# Side-chain replacements in a minibinder against a Macrococcus spore coat protein

A methionine, set on a helix beside a cluster of acidic residues, distinguishes the binding site on this target, a spore coat protein from Macrococcus. The binder has 70 residues and meets the site mainly through its first two helices. All structures and effects on binding here are a model's plausible estimates, not measurements.

Target sequence: MKLKKSSTRLIYVEAKKISLHELNMKYNPAYITAKIMDYEEAIQEMYHQNTSHVTHTGTAWVSVSCPIEDLTIKIIDMRERLECYKKYSDNRLQQLFQVLDKYTDEEKRDYYRYITSDGKEMSETIKKLQYDLYQVVNNERIVRHKSTEKERKKMHREIVANHVMNIKAVLSPQREVLVL

Starting binder: MSSLSSSEFRAALVINAVVRYAVRKVAGKGSISRRRRLARRIVYAYFRRQYPKELPYLKKDIDRAIRRAL

Predicted starting complex, target first:
Amino acid sequence: MKLKKSSTRLIYVEAKKISLHELNMKYNPAYITAKIMDYEEAIQEMYHQNTSHVTHTGTAWVSVSCPIEDLTIKIIDMRERLECYKKYSDNRLQQLFQVLDKYTDEEKRDYYRYITSDGKEMSETIKKLQYDLYQVVNNERIVRHKSTEKERKKMHREIVANHVMNIKAVLSPQREVLVL
Amino acid sequence: MSSLSSSEFRAALVINAVVRYAVRKVAGKGSISRRRRLARRIVYAYFRRQYPKELPYLKKDIDRAIRRAL
């Protein structure tokens, strides 16, 4: 059988639902909140080390030298990672709430019970959410792919057009001086 | 209120998440009274940083959630 190389290239058959693992870790306000608070605590602890290397001797504060440059770099790196995580998590929560906002009050309560029970109170609502959330997430992936492909094709056309213009400028020299 | 608005539902999820984290952090740190005080401090610090505009409207819900979690 001959494989056609086209936009429909070989695609792995995947389940058309968000896994429970992803739902509990990527699309879970409780997990995301806990991770943000852990990051902030770690940064705060590093910040205290950087700014609190002062030892109290009863009547005076004594500064203790530390590798401030290394600690400052680590603090900046952790802040940058936290902001990245917040950005990605905000997008994921927006996708989750885009789905949940359309659910009935009983379905919303089913989700609340699932989250607050650490996944112990499963329901048909959660099974439905796995599929509905997949549709939102997958549609966004498709839109991004089409956008990126359009930009790549535009950039390629511009590169080719510039190449053709440069070749025309070289092949139609009005002043031929460089042969010397 | 007998039905959940979108913003109330989102607030309930966030409040529960922050309170559960704070309760874990203060576990074993004394009486119920002391643990409630410490947890309240943690929760309000988080909301003051992350949701400063919303915090004034959430105080009742936050305090109720802390009391229920104990």

Each mutant is compared with the baseline, the best design so far. Replacements come in pairs, so explanations are inferences. Residues belong to the binder unless identified as the target's.

## 1. Arg10 to Phe and Val18 to Leu

Next to the baseline, this mutant is predicted to bind far worse. Both positions lie in helix 1, where Arg10 rests on target Phe97 and pairs with target Asp101, and Val18 touches target Thr33 and Met37. Lost charge or added bulk could be responsible, but the model cannot place the mutant reliably.

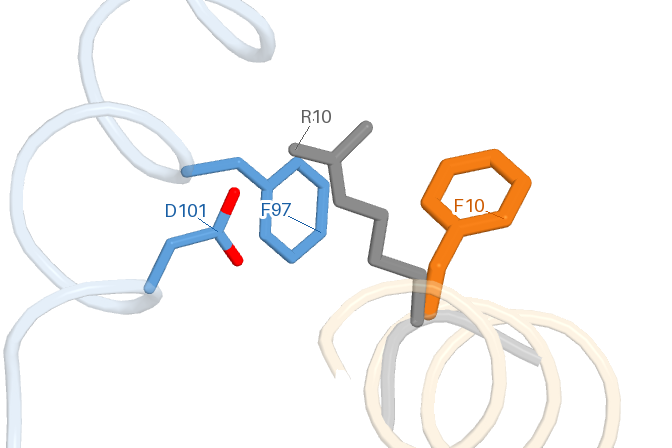
Arg10 to Phe, laid onto the earlier pose near target Phe97 and Asp101, with the old side chain gray, the new one orange and target residues blue. Each close-up shows one of several predicted models, with close polar atoms joined by dashes; the discussion ignores those that don't recur across predictions.

## 2. Phe9 to Asp and Asn16 to Met

This mutant is expected to lose much of its affinity, and its position is uncertain. In helix 1, Phe9 lies against target Phe97, Leu100 and Lys108, and Asn16 against target Tyr112 and Thr116. A short, charged aspartate probably suits the largely nonpolar patch at position 9 poorly.

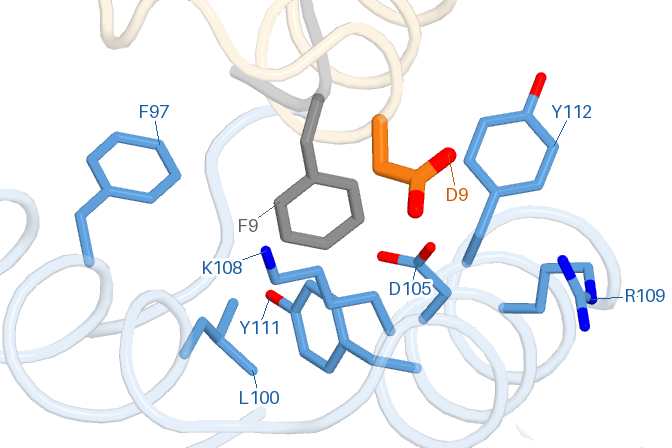
Phe9 to Asp, with target Phe97, Leu100, Lys108 and neighboring residues.

## 3. Leu4 to Ala and Tyr46 to Leu

For these replacements, the model expects binding to fall steeply. Leu4, in a loop, only grazes target Asp105 and Lys108, whereas Tyr46 in helix 2 leans on target Met37. Aromatic rings pack well against methionine, making the lost ring the likelier cause, though no dependable pose is available to check. The starting design remains the baseline.

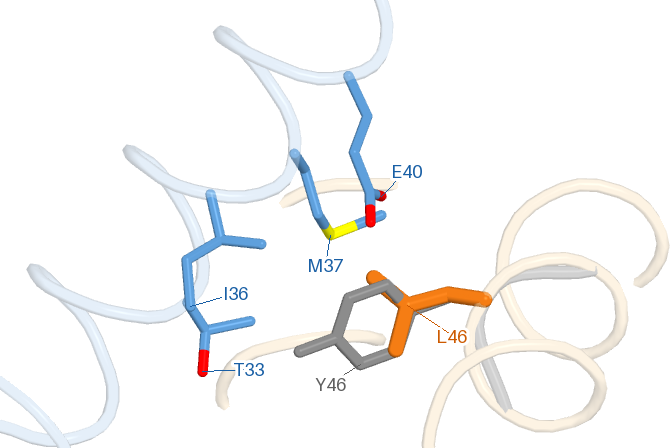
Tyr46 to Leu, laid onto the earlier pose near target Thr33, Ile36, Met37 and Glu40.

## 4. Ser6 to Pro and Asn16 to His

This pair neither helps nor hurts predicted binding appreciably. Early in helix 1, Pro6 trades serine's hydrogen bond to target Asp101 for packing. His16 keeps target Thr116 but leaves Tyr112. Elsewhere, Arg24 gains a salt bridge to target Asp38 while Arg20 releases target Ile115 and Thr116, so gains and losses may cancel. Neither replacement is kept.

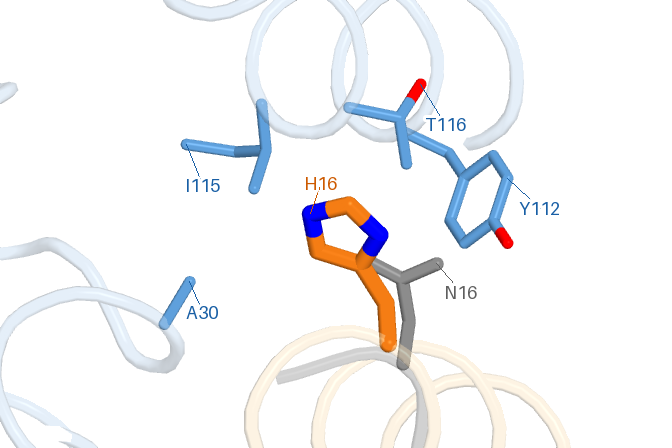
Asn16 to His, with target Ala30, Tyr112, Ile115 and Thr116.

## 5. Val18 to Thr and Gln50 to Arg

The mutant is predicted to bind better and becomes the baseline. Thr18 retains target Met37 but leaves Thr33. In helix 2, Arg50 exchanges glutamine's hydrogen bonds to target Glu40 and Lys86 for a salt bridge to target Asp90, plausibly through its greater reach and positive charge. Met1 also gains contacts with target Arg109 and Tyr112.

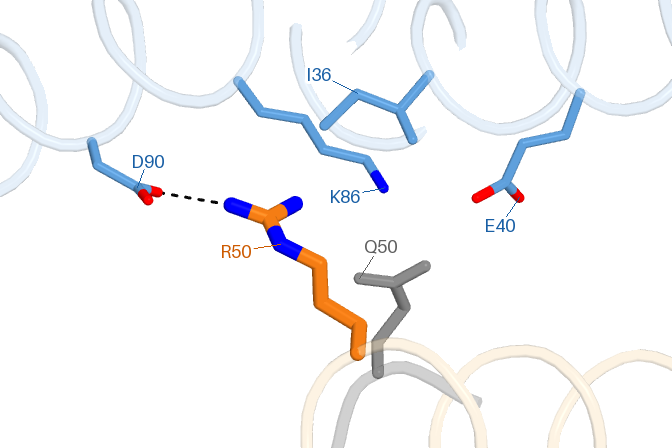
Gln50 to Arg, with target Ile36, Glu40, Lys86 and Asp90.

## 6. Ala12 to Met and Tyr21 to Phe

This mutant is expected to lose affinity and is set aside. In helix 1, Met12 makes fuller contact with target Tyr112 than alanine does. Phe21 still covers target Ala34 and Met37, but lacks tyrosine's hydroxyl and its hydrogen bonds to target Asp38 and Glu41. That loss probably outweighs the added packing.

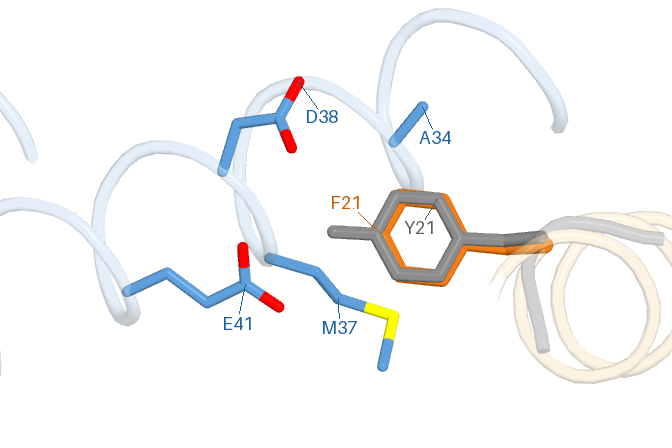
Tyr21 to Phe, with target Ala34, Met37, Asp38 and Glu41.

## 7. Asn16 to Leu and Thr18 to Tyr

The model expects binding to fall, so the baseline stands. Both side chains gain contacts, Leu16 with target Ile115 and Tyr18 with target Thr33. However, the binder shifts and Tyr21 loses its hold on target Asp38. A large ring at position 18 may wedge the helix out of place.

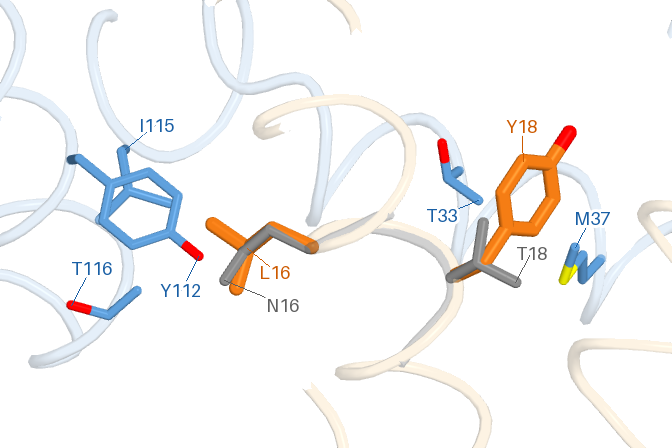
Asn16 to Leu and Thr18 to Tyr near target Thr33, Met37, Tyr112, Ile115 and Thr116, with the old binder laid onto the new pose.

## 8. Arg20 to Lys and Arg50 to Lys

These replacements hurt predicted binding and are not kept. Lys20, in helix 1, preserves the salt bridge to target Asp118 but loses arginine's contact with target Thr116 and its hydrogen bond to the target Ile115 backbone. Lys50 leaves target Asp90 and finds no stable partner. Charge alone seems insufficient, since arginine also offers a broad, flat group that donates hydrogen bonds in several directions.

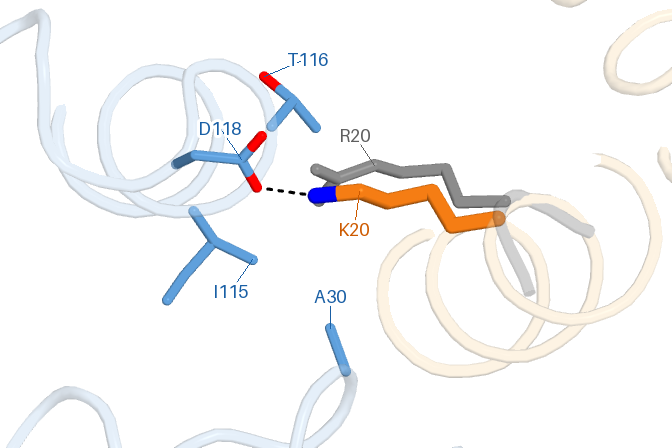
Arg20 to Lys, with target Ala30, Ile115, Thr116 and Asp118.

## 9. Arg10 to Gln and Tyr21 to Trp

This mutant is predicted to bind about as well as the baseline, which is retained. Gln10 stays on target Phe97 without the salt bridge to Asp101, suggesting that the bridge is dispensable in this pairing. Trp21 covers target Ala34 and Met37, still hydrogen bonds to Asp38, and now only rests against Glu41. Like tyrosine, tryptophan combines a ring with a donor.

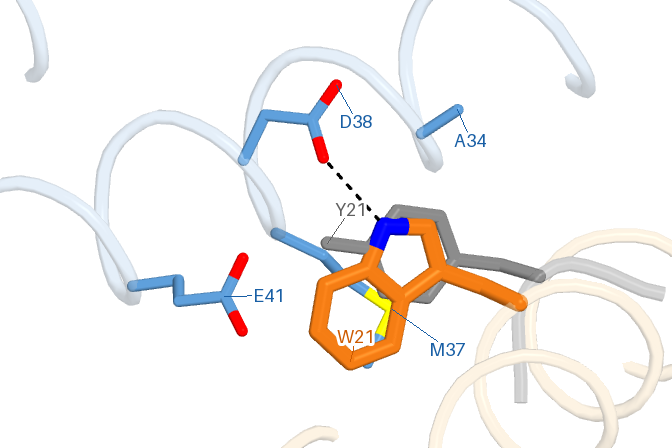
Tyr21 to Trp, with target Ala34, Met37, Asp38 and Glu41.

## 10. Asn16 to Leu and Tyr21 to Ile

The mutant is expected to lose affinity and is dropped. Leu16 touches target Tyr112 and Thr116, just as asparagine does. Ile21 keeps target Ala34 and Met37 and adds Thr33, but cannot hydrogen bond to Asp38 or Glu41. Nonpolar contact again appears a poor substitute for those bonds.

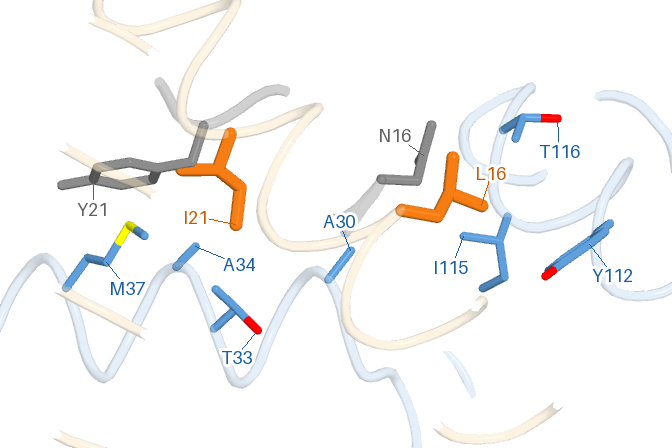
Tyr21 to Ile and Asn16 to Leu, with target Thr33, Ala34, Met37, Tyr112, Thr116 and nearby residues.

## 11. Phe9 to Tyr and Thr18 to Ala

The model expects binding to rise, and both replacements enter the baseline. Tyr9 preserves the ring's contacts with target Leu100 and Lys108 and adds a hydrogen bond to the Lys108 backbone. Ala18 still reaches target Met37, so a methyl group apparently suffices there. Arg50 also settles against target Ile36 and Lys86. The individual contributions cannot be separated.

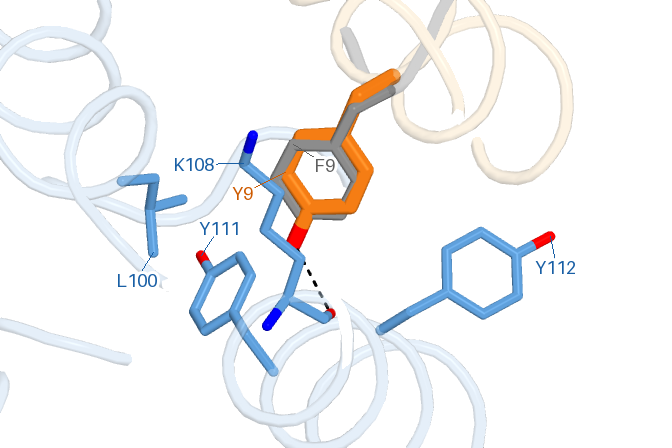
Phe9 to Tyr, with target Leu100, Lys108, Tyr111 and Tyr112.

## 12. Ser6 to Pro and Tyr46 to His

This pair helps predicted binding and is carried forward. Pro6 again lies against target Asp101 in place of serine's hydrogen bond. His46 gives up target Thr33, keeps a ring against Ile36 and Met37, and hydrogen bonds to Glu40. Arg50 now bonds to target Thr33. Histidine's polar ring plausibly suits this boundary between nonpolar and acidic surface, although proline may contribute too.

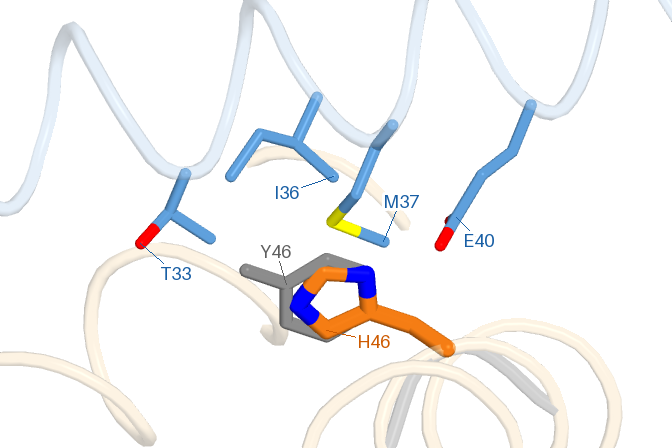
Tyr46 to His near target Thr33, Ile36, Met37 and Glu40, with the old binder laid onto the new pose.

## 13. Asn16 to Pro and His46 to Phe

Predicted binding is about equal to that of the baseline, which stays. Phe46 retains target Met37 but loses Ile36 and the bond to Glu40. Pro16 meets target Ala30, Ile115 and Thr116, where asparagine now makes only slight contact. The binder shifts, bringing Val14 against target Pro29 and Thr33. This new packing may offset the losses, which include Arg20's bond to target Ile115.

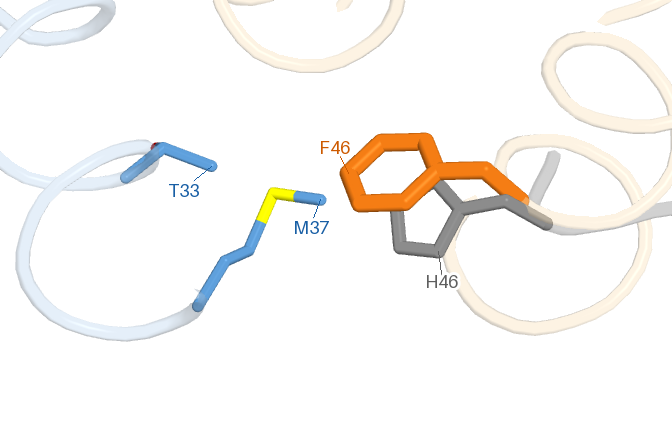
His46 to Phe near target Thr33 and Met37, with the old binder laid onto the new pose.

## 14. Tyr21 to Glu and Arg49 to Lys

This mutant is expected to lose a great deal of affinity and is discarded. Glu21 forfeits tyrosine's hydrogen bonds and brings a negative charge close to target Asp38. In helix 2, Lys49 loses arginine's salt bridge to target Glu40. Repulsion and the lost bonds probably outweigh new salt bridges from Arg24 and Lys25 to target Asp38.

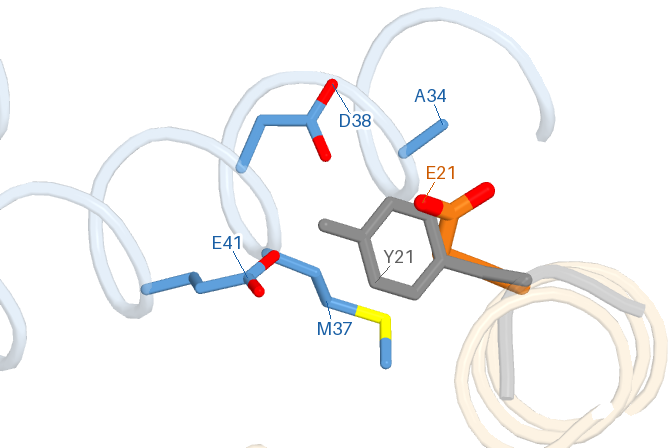
Tyr21 to Glu, with target Ala34, Met37, Asp38 and Glu41.

## 15. Arg20 to Tyr and Tyr21 to Phe

The model expects binding to fall, leaving the baseline unchanged. Tyr20 makes no lasting contact, whereas arginine engages target Ile115, Thr116 and Asp118. Phe21 stays against target Ala34, Met37 and Asp38 but forms no hydrogen bonds. Either loss of polar contacts could account for the decline.

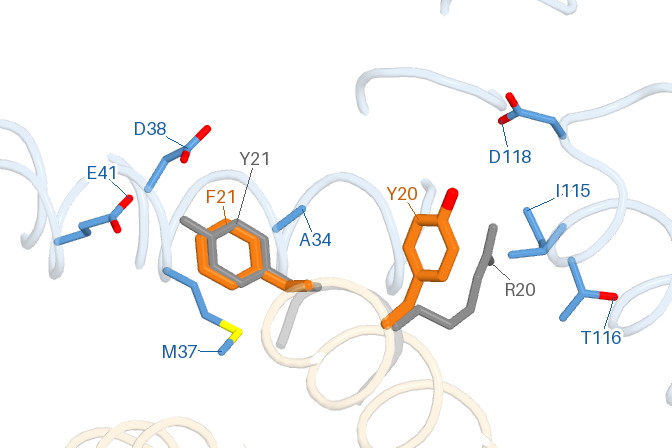
Arg20 to Tyr and Tyr21 to Phe, with target Ala34, Met37, Asp38, Glu41, Ile115, Thr116 and Asp118.

## 16. Tyr21 to Val and His46 to Val

These replacements hurt predicted binding and are not adopted. Both valines touch target Met37, but the hydrogen bonds from these positions to target Asp38, Glu40 and Glu41 disappear. The binder shifts, and Arg20 loses its bond to target Ile115. Short nonpolar side chains seem unable to stand in for the polar rings.

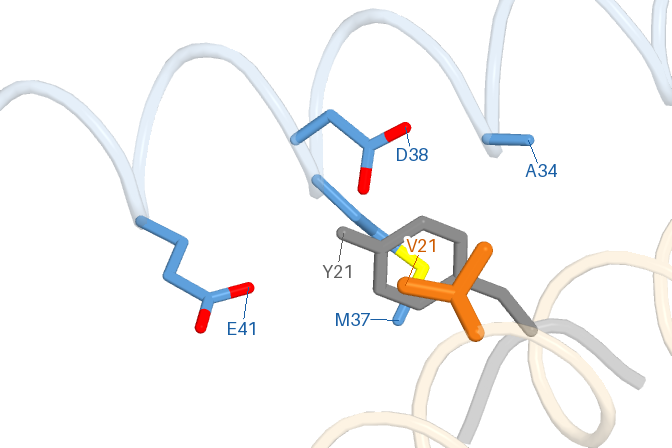
Tyr21 to Val, with target Ala34, Met37, Asp38 and Glu41.

## What the predictions favor

The best design is mutant 12, which carries Ser6 to Pro, Phe9 to Tyr, Val18 to Ala, Tyr46 to His and Gln50 to Arg. It is predicted to bind far better than the starting design, and its interface is modelled with confidence.

Final binder: MSSLSPSEYRAALVINAAVRYAVRKVAGKGSISRRRRLARRIVYAHFRRRYPKELPYLKKDIDRAIRRAL

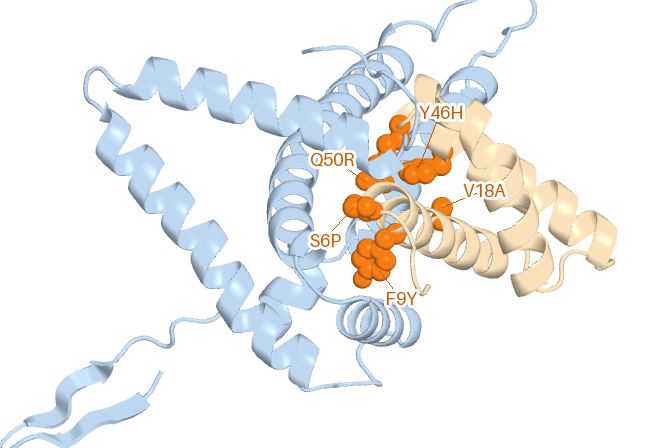
The final complex, with the target pale blue, the binder pale orange and side chains that differ from the start as orange spheres.

Around target Met37, the predictions favor rings that also hydrogen bond to the neighboring acids. Position 21 suits tyrosine, with tryptophan tolerated. Position 46 suits histidine, with tyrosine or phenylalanine workable. Between them, position 18 does best with a small side chain such as alanine.

Further along helix 1, the favored arrangement has tyrosine at 9 against target Leu100 and Lys108, Leu13 among target Phe97, Tyr111 and Tyr112, and Arg10 on target Phe97, though glutamine is tolerated at 10. Proline fits at 6. Arginine is preferred at 20 and 49, facing target Asp118 and Glu40, and at 50, where it ends up beside target Thr33 and Ile36 instead of Asp90.

The features to avoid, each seen only alongside another replacement, are acids at 9 or 21, purely nonpolar residues at 21, aliphatic residues at 46, bulk at 18, and lysine in place of the arginines at 20, 49 and 50.